Designing a minibinder against RuvC

A lone tyrosine, set in a loop, is the only aromatic residue in this site on bacterial RuvC, the crossover junction endodeoxyribonuclease that cuts Holliday junctions. Nearby lie a helix bearing methionine, leucine and arginine side chains, and the loop that follows it.

Target sequence: MFVLGIDPGLTTTGYAVVTAQEVAAIGVIRTQVGLPIPERLLEIYRDVTALIREHAPSVMAIERVFVNRNLQTAMSVVRASGTAMLAAAAAGIPVLEYTPSKVKAAVAGYGNATKGQVQRMVALRMGLAEVPSPPDAADALAVALCHLQEDGLRRRLP

Starting minibinder: DKEDRRRIKRVAKLFRKYFRSGRIRYRRLRRQYRRAKNGKERRRLRRQIRDTLRFRRNLVFHFLQFLRRILRRQRRRRRRRRRRRRR

Predicted starting complex, target first:
Amino acid sequence: MFVLGIDPGLTTTGYAVVTAQEVAAIGVIRTQVGLPIPERLLEIYRDVTALIREHAPSVMAIERVFVNRNLQTAMSVVRASGTAMLAAAAAGIPVLEYTPSKVKAAVAGYGNATKGQVQRMVALRMGLAEVPSPPDAADALAVALCHLQEDGLRRRLP
Amino acid sequence: DKEDRRRIKRVAKLFRKYFRSGRIRYRRLRRQYRRAKNGKERRRLRRQIRDTLRFRRNLVFHFLQFLRRILRRQRRRRRRRRRRRRR
Repeated sequence: MFVLGIDPGLTTTGYAVVTAQEVAAIGVIRTQVGLPIPERLLEIYRDVTALIREHAPSVMAIERVFVNRNLQTAMSVVRASGTAMLAAAAAGIPVLEYTPSKVKAAVAGYGNATKGQVQRMVALRMGLAEVPSPPDAADALAVALCHLQEDGLRRRLP
Repeated sequence: DKEDRRRIKRVAKLFRKYFRSGRIRYRRLRRQYRRAKNGKERRRLRRQIRDTLRFRRNLVFHFLQFLRRILRRQRRRRRRRRRRRRR
């Protein structure tokens, strides 16, 4: 039973396909910067669809978009996020969103952990030789681990 | 079993690295706390010290969990091999 973790972004979308014990796939989807936005979103849709076909994940875990400082950056992330969710829906798999603070709390033990702390804990928990690169891939893995931990807690609670 | 040894080696190396860097950070924060000039700075440093100790505890917890998973996997493999020989 695999979880597909997604760290959405228009230029770079991180992905990880995992169980509690192993990483089946991890990497990034890079879109061609010179293309119109709809064609770049189509690249994301196609690649996420291919990941779902290849690995048959039971769920997509995706980091919720947080508008912080830059509205244009947030809009790009929202577009990529919606495209990834559409691919999951088209394939009939459920989507669960996790806030950045929820991911940090689940992986590192507290909600205001640094990204570096989260990434180091991800490497340790999955038995990796080093922190995954680029950072977007490590972040996608963290989202997937967050789901695995939250799902395990739900199964144990009455 | 040779793959398990390589995996343990990798994870232990990461654990030692991160646990050592956490100790270094802890000691630095303690020095800063002793030199802090006002209550606001003291409260900030206290939170950072608490978070550093929590992260170090979580490193230990997850390293031990990793080792437990390896041991459980080895026991299941031995049981399956014994059952096949008896058949």

Every structure and binding outcome here is computed, and none has been measured. Each round tests mutations on the incumbent, the best design so far. Mutations are always in the 87-residue binder, which meets RuvC with two helices.

Round 1. V11->W with F15->Y is flagged as probably far looser than the incumbent. In the first helix, V11 rests against target L124 and G127, while F15 grazes L124. The variant has no reliable docked structure. Tryptophan may be too bulky for valine's place, but the mutations are not tested apart.

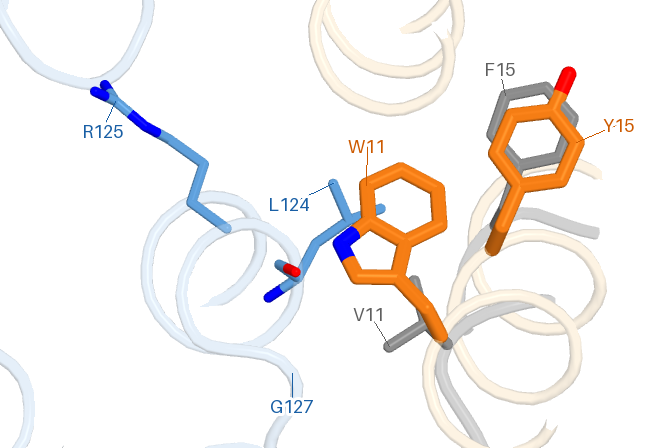
V11->W and F15->Y near target L124, R125 and G127, with old side chains gray, new ones orange and target residues blue. Throughout, dashed lines are the polar contacts of just the one model drawn; some don't hold up in repeat predictions, and the text doesn't count them.

Round 2. Given F15->Y, D51->V and R69->Q, the model expects greatly diminished binding. In the second helix, D51 lies against target Y110 and R69 hydrogen-bonds to the backbone of target R125. Again no trustworthy complex emerges. F15->Y is common to both rounds, which makes it a suspect without proving anything.

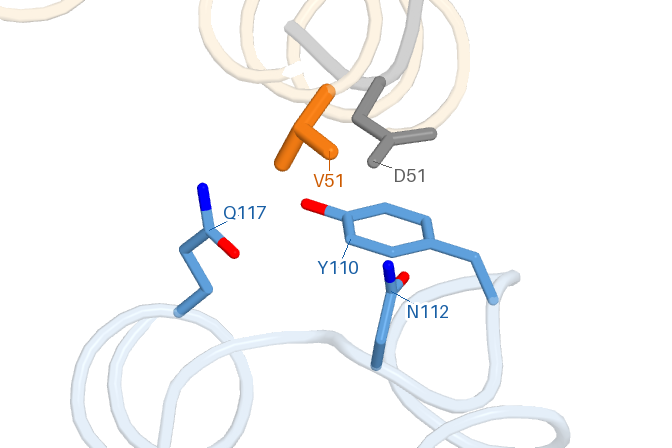
D51->V beside target Y110, N112 and Q117.

Round 3. Y18->D, D51->M and L59->Y, placed in the incumbent, shift predicted binding very unfavorably. The original residues touch target R120, Y110 and M121, respectively. With the variant's placement uncertain, the contacts cannot say which change matters.

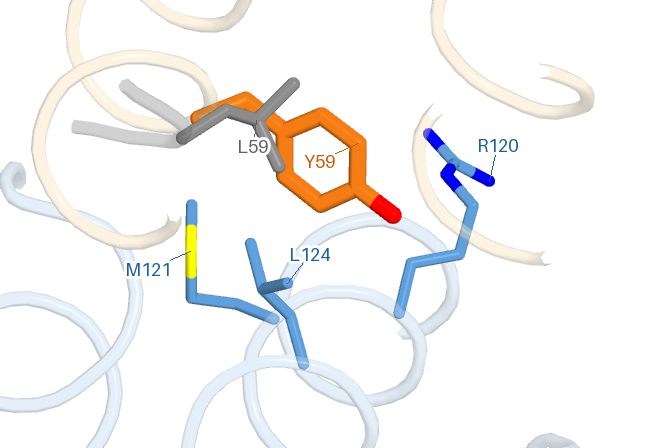
L59->Y beside target R120, M121 and L124.

Round 4. The variant with F55->W and F63->L behaves in the model much like the incumbent. W55 covers target Q117 and M121 as phenylalanine does, and position 63 still only brushes target L124. The larger ring seems to fit without adding anything.

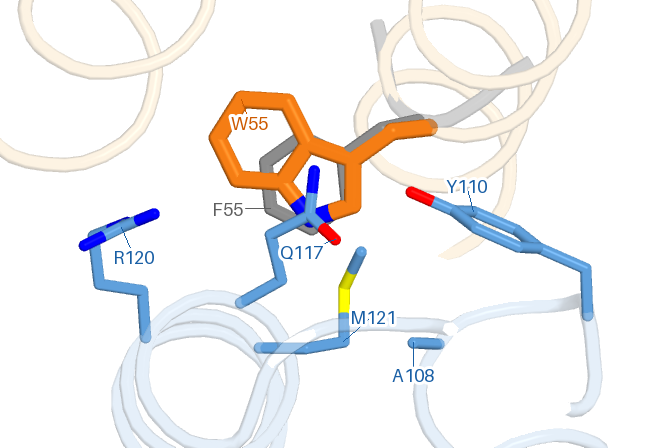
F55->W near target A108, Q117 and M121.

Round 5. R54->Q with H62->R comes out as probably looser. Q54 stays against target Y110 and adds a hydrogen bond to the target's G109 backbone. R62 keeps histidine's contacts and bonds to target Q149, but brings positive charge close to target R125, whose backbone bond with binder R69 disappears. Repulsion may outweigh the new bonds.

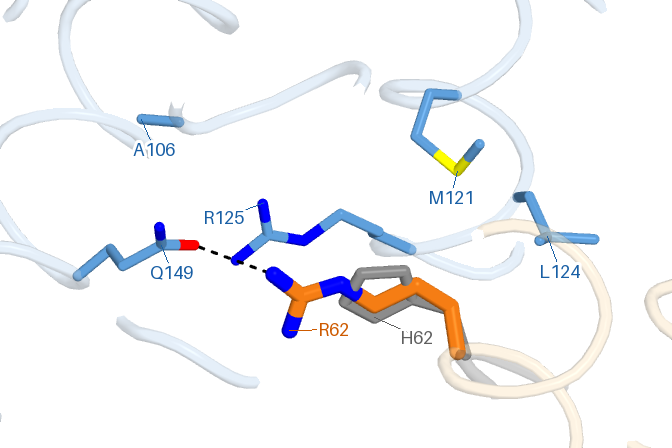
H62->R near target M121, R125 and Q149.

Round 6. Given F15->S and Y18->W, expected binding is diminished. W18 extends beyond target R120 to L124 and V131, while S15 remains marginal. However, binder L14 loses target A123 and L124, and binder R10 loses its bond to the target's G127 backbone.

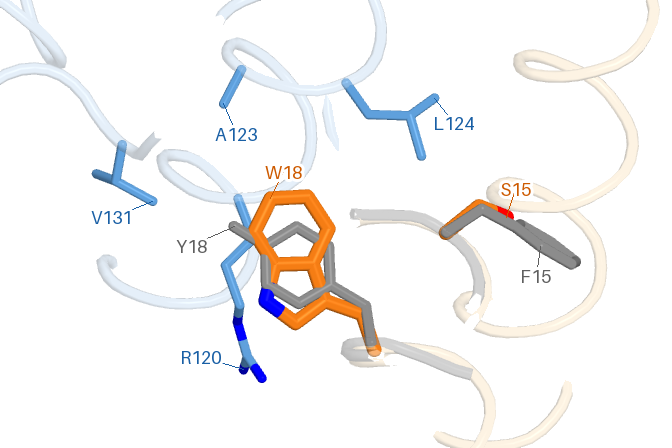
Y18->W and F15->S near target R120, L124 and V131.

Round 7. R10->E, V11->A and Y18->W leave predicted binding about where it was. E10 still touches target A129 but lacks the G127 bond, A11 scarcely reaches the target, and W18 meets R120 and V131. Binder L14 loses the same contacts as before, but binder L59 and F63 now engage target L124, perhaps compensating. Tryptophan at 18 can apparently be tolerated.

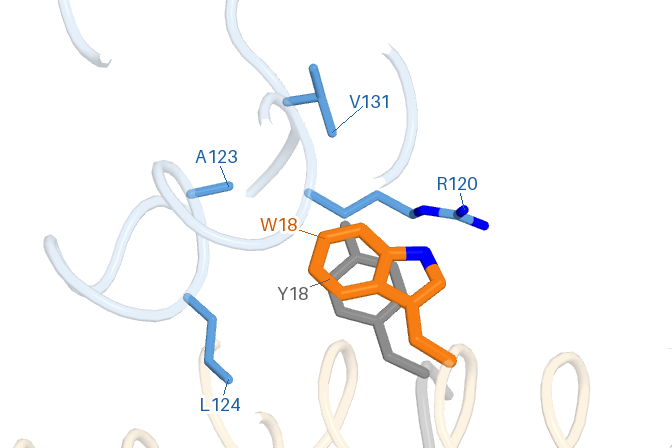
Y18->W near target R120, A123 and V131.

Round 8. The variant with Y18->F, G22->E and F55->Y behaves as a greatly improved binder in the model. F18 adds target V131 to its R120 contact. E22 forms a salt bridge with R120, where glycine had no steady partner. Y55 keeps its packing, adds target A108 and hydrogen-bonds to the target's Q117 backbone, something phenylalanine's side chain cannot do. Any of these could contribute, and all three mutations carry forward.

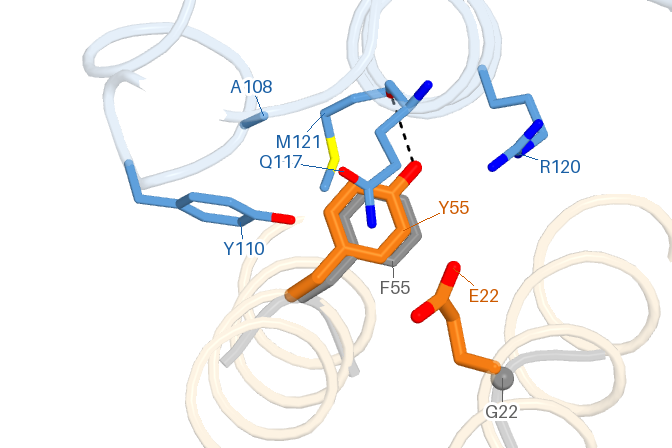
F55->Y and G22->E near target A108, Q117, R120 and M121.

Round 9. L14->R, R54->Y and H62->Q are flagged as probably much looser than the new incumbent. R14 trades packing on target A123 for backbone bonds to L128 and A129. Y54 loses hold of target Y110, while Q62 keeps M121 and R125 and adds L124. The new hydrogen bonds may be poor payment for lost packing.

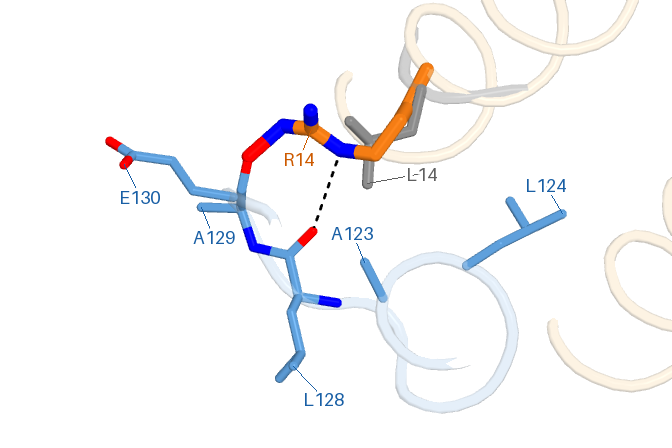
L14->R near target A123, L128 and A129.

Round 10. Given F18->L and E22->F, the model expects much weaker binding. L18 keeps target R120 but no longer reaches V131, and F22 gives up the salt bridge without finding a partner. Binder Y55 and N58 also lose their bonds to the target backbone, so the disturbance appears to reach the second helix.

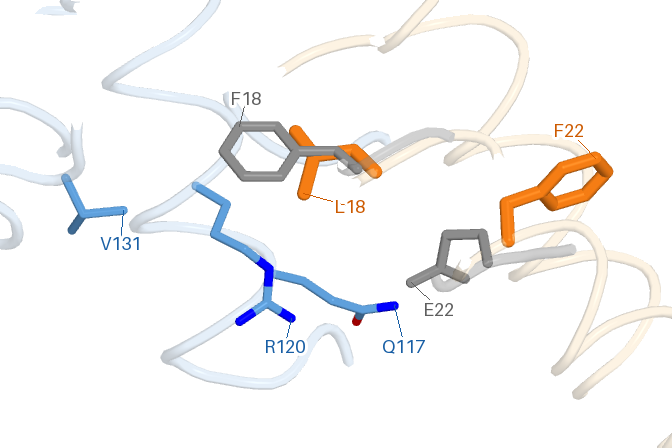
F18->L and E22->F near target Q117, R120 and V131.

Round 11. F18->Y and N58->W, placed in the incumbent, leave predicted binding essentially unchanged. Y18 loses target V131. W58 exchanges a backbone bond to target A108 for one to V107, and spreads over V107, A108, G109 and M121. A gain and a loss may be cancelling.

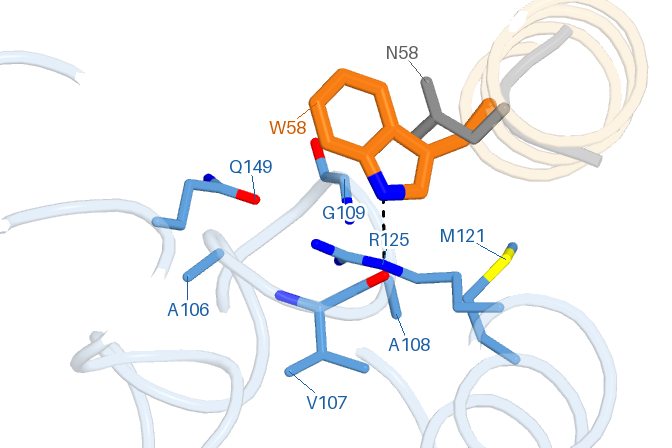
N58->W near target V107, A108, G109 and M121.

Round 12. The variant with F18->W, E22->Y and R54->H is modelled as roughly equivalent to the incumbent. W18 adds target L124, and H54 stays on target Y110. Y22 forfeits the salt bridge, and binder Y55 loses its Q117 bond. Neither interaction looks indispensable, at least with a large ring at 18.

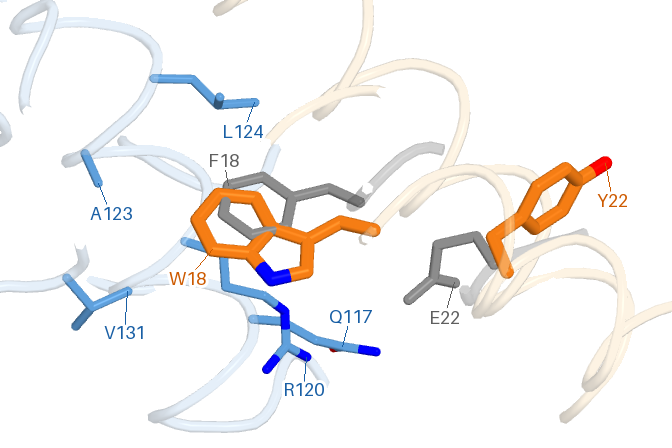
F18->W and E22->Y near target R120, L124 and V131.

Round 13. R7->D with L14->E registers as probably looser. D7 loses arginine's faint contacts with target Q21, M126 and G127, and E14 keeps A129 but loses A123. As in round 9, a charged residue at 14 leaves that alanine, suggesting the spot prefers a nonpolar partner.

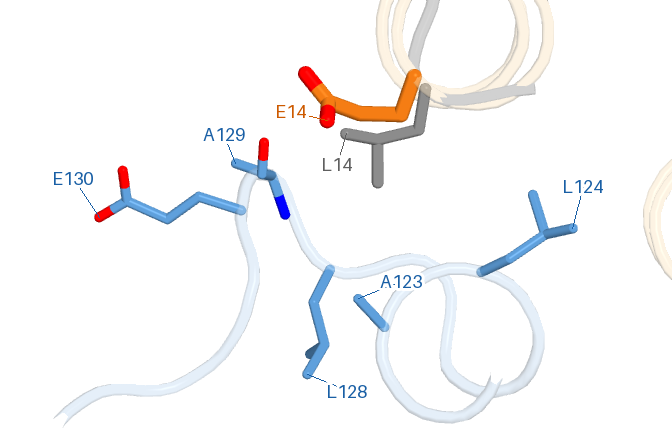
L14->E near target A123, A129 and E130.

Round 14. Given E22->Y, D51->E and F63->L, expected binding falls sharply. No dependable complex remains to compare with the incumbent's contacts at target R120, Y110 and L124. E22->Y and F63->L have each appeared in neutral variants, so suspicion falls on D51->E or on the combination.

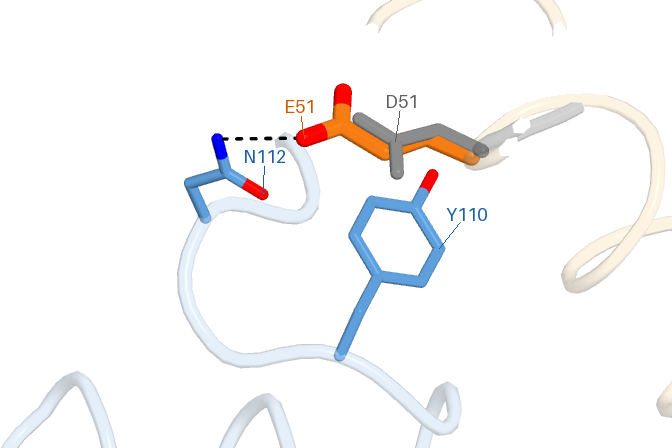
D51->E beside target Y110 and N112.

Round 15. R7->Q and L14->M shift predicted binding favorably. Q7 turns a glancing contact into a hydrogen bond with the target's G127 backbone. M14 keeps target A123 and exchanges A129 for L124 and E130, plausibly because its flexible, nonpolar chain follows the surface. Binder F15, R54 and F66 gain contacts too. Both mutations join the incumbent.

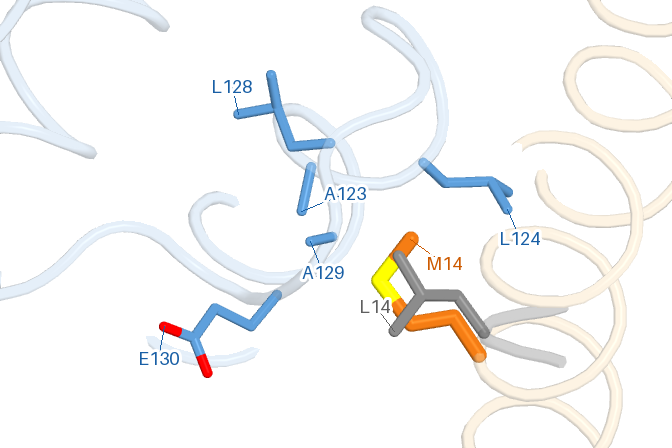
L14->M near target A123, L124 and E130.

Round 16. The variant with R10->D, N38->S and H62->Y behaves as the incumbent's equal in the model. D10 still touches target A129, and position 38, in a binder loop, has no steady target contact either way. Y62 keeps target R125 but loses M121, while binder F63 gains L124.

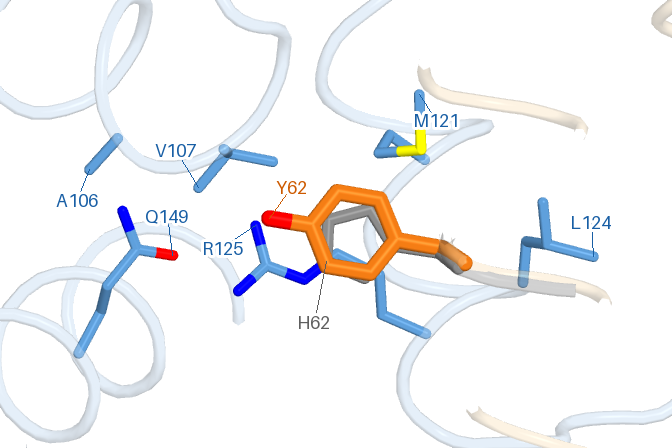
H62->Y near target M121, L124 and R125.

Round 17. R10->D, N38->S and N58->L are flagged as probably tighter. Positions 10 and 38 behave as before, and binder F63 again meets target L124. L58 replaces a backbone bond to target A108 with packing against it, a natural match for alanine. Comparison with round 16 favors L58 with H62 over N58 with Y62, though it does not isolate the leucine. All three mutations carry forward.

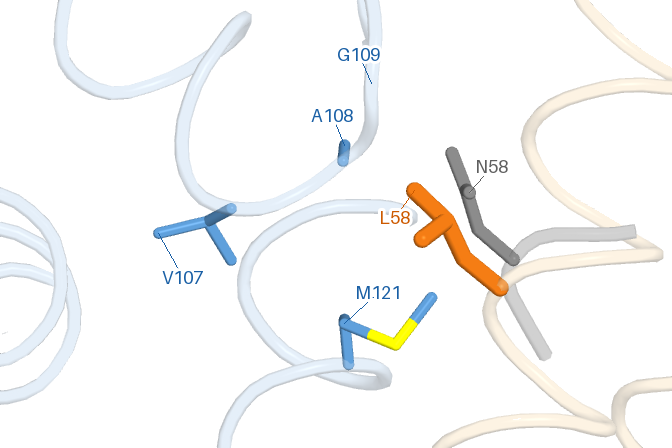
N58->L near target V107, A108 and M121.

Round 18. Given D51->N, Y55->H and F66->R, the model expects diminished binding. N51 and R66 stay on target Y110 and G127, respectively. H55 keeps tyrosine's packing partners, but its backbone bond goes to target A108 instead of Q117. Binder Q7, D10 and V11 lose contacts with the target's G127–A129 loop, which may matter more than the gains at binder M14 and E22.

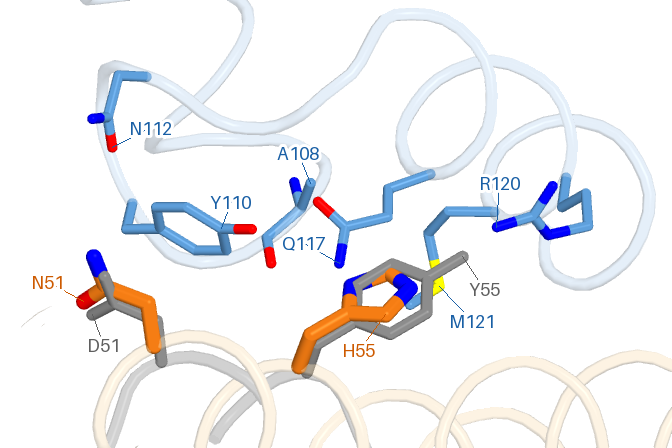
Y55->H and D51->N near target A108, Y110 and Q117.

The best design overall comes from round 17. It has a confidently modelled interface and is predicted to bind far better than the start.

Final minibinder: DKEDRRQIKDVAKMFRKFFRSERIRYRRLRRQYRRAKSGKERRRLRRQIRDTLRYRRLLVFHFLQFLRRILRRQRRRRRRRRRRRRR

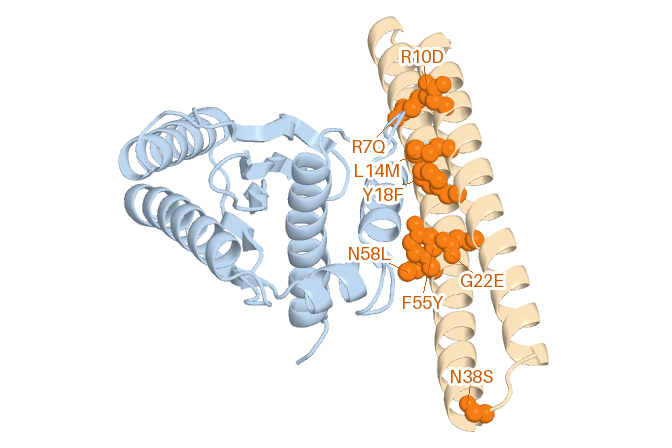
The final complex, with the target pale blue, the binder pale orange and side chains that differ from the start as orange spheres.

The predictions favor a largely nonpolar cover for the target's A123, L124 and M121, supplied by binder M14, F15, L59, H62 and F63. They also favor an aromatic ring at binder 18 against target R120, tyrosine at 55 against Q117 and M121, and leucine at 58 against A108. Most of these preferences come from combined mutations, so individual credit is uncertain.

Around that core, the favored polar side chains bond to target backbone: Q7 to G127, R54 to G109 and R69 to R125. Binder E22 hydrogen-bonds to target Q117 in the final model, so its salt bridge with R120 is not a fixture. Aspartate remains the safest choice at 51 beside target Y110, since every variant replacing it is predicted to be weaker.

The predictions argue against charge at binder 14, arginine at 62 beside target R125, and giving up the ring at 18. They also counsel caution with tryptophan at 11, tyrosine at 59 and any replacement of F15.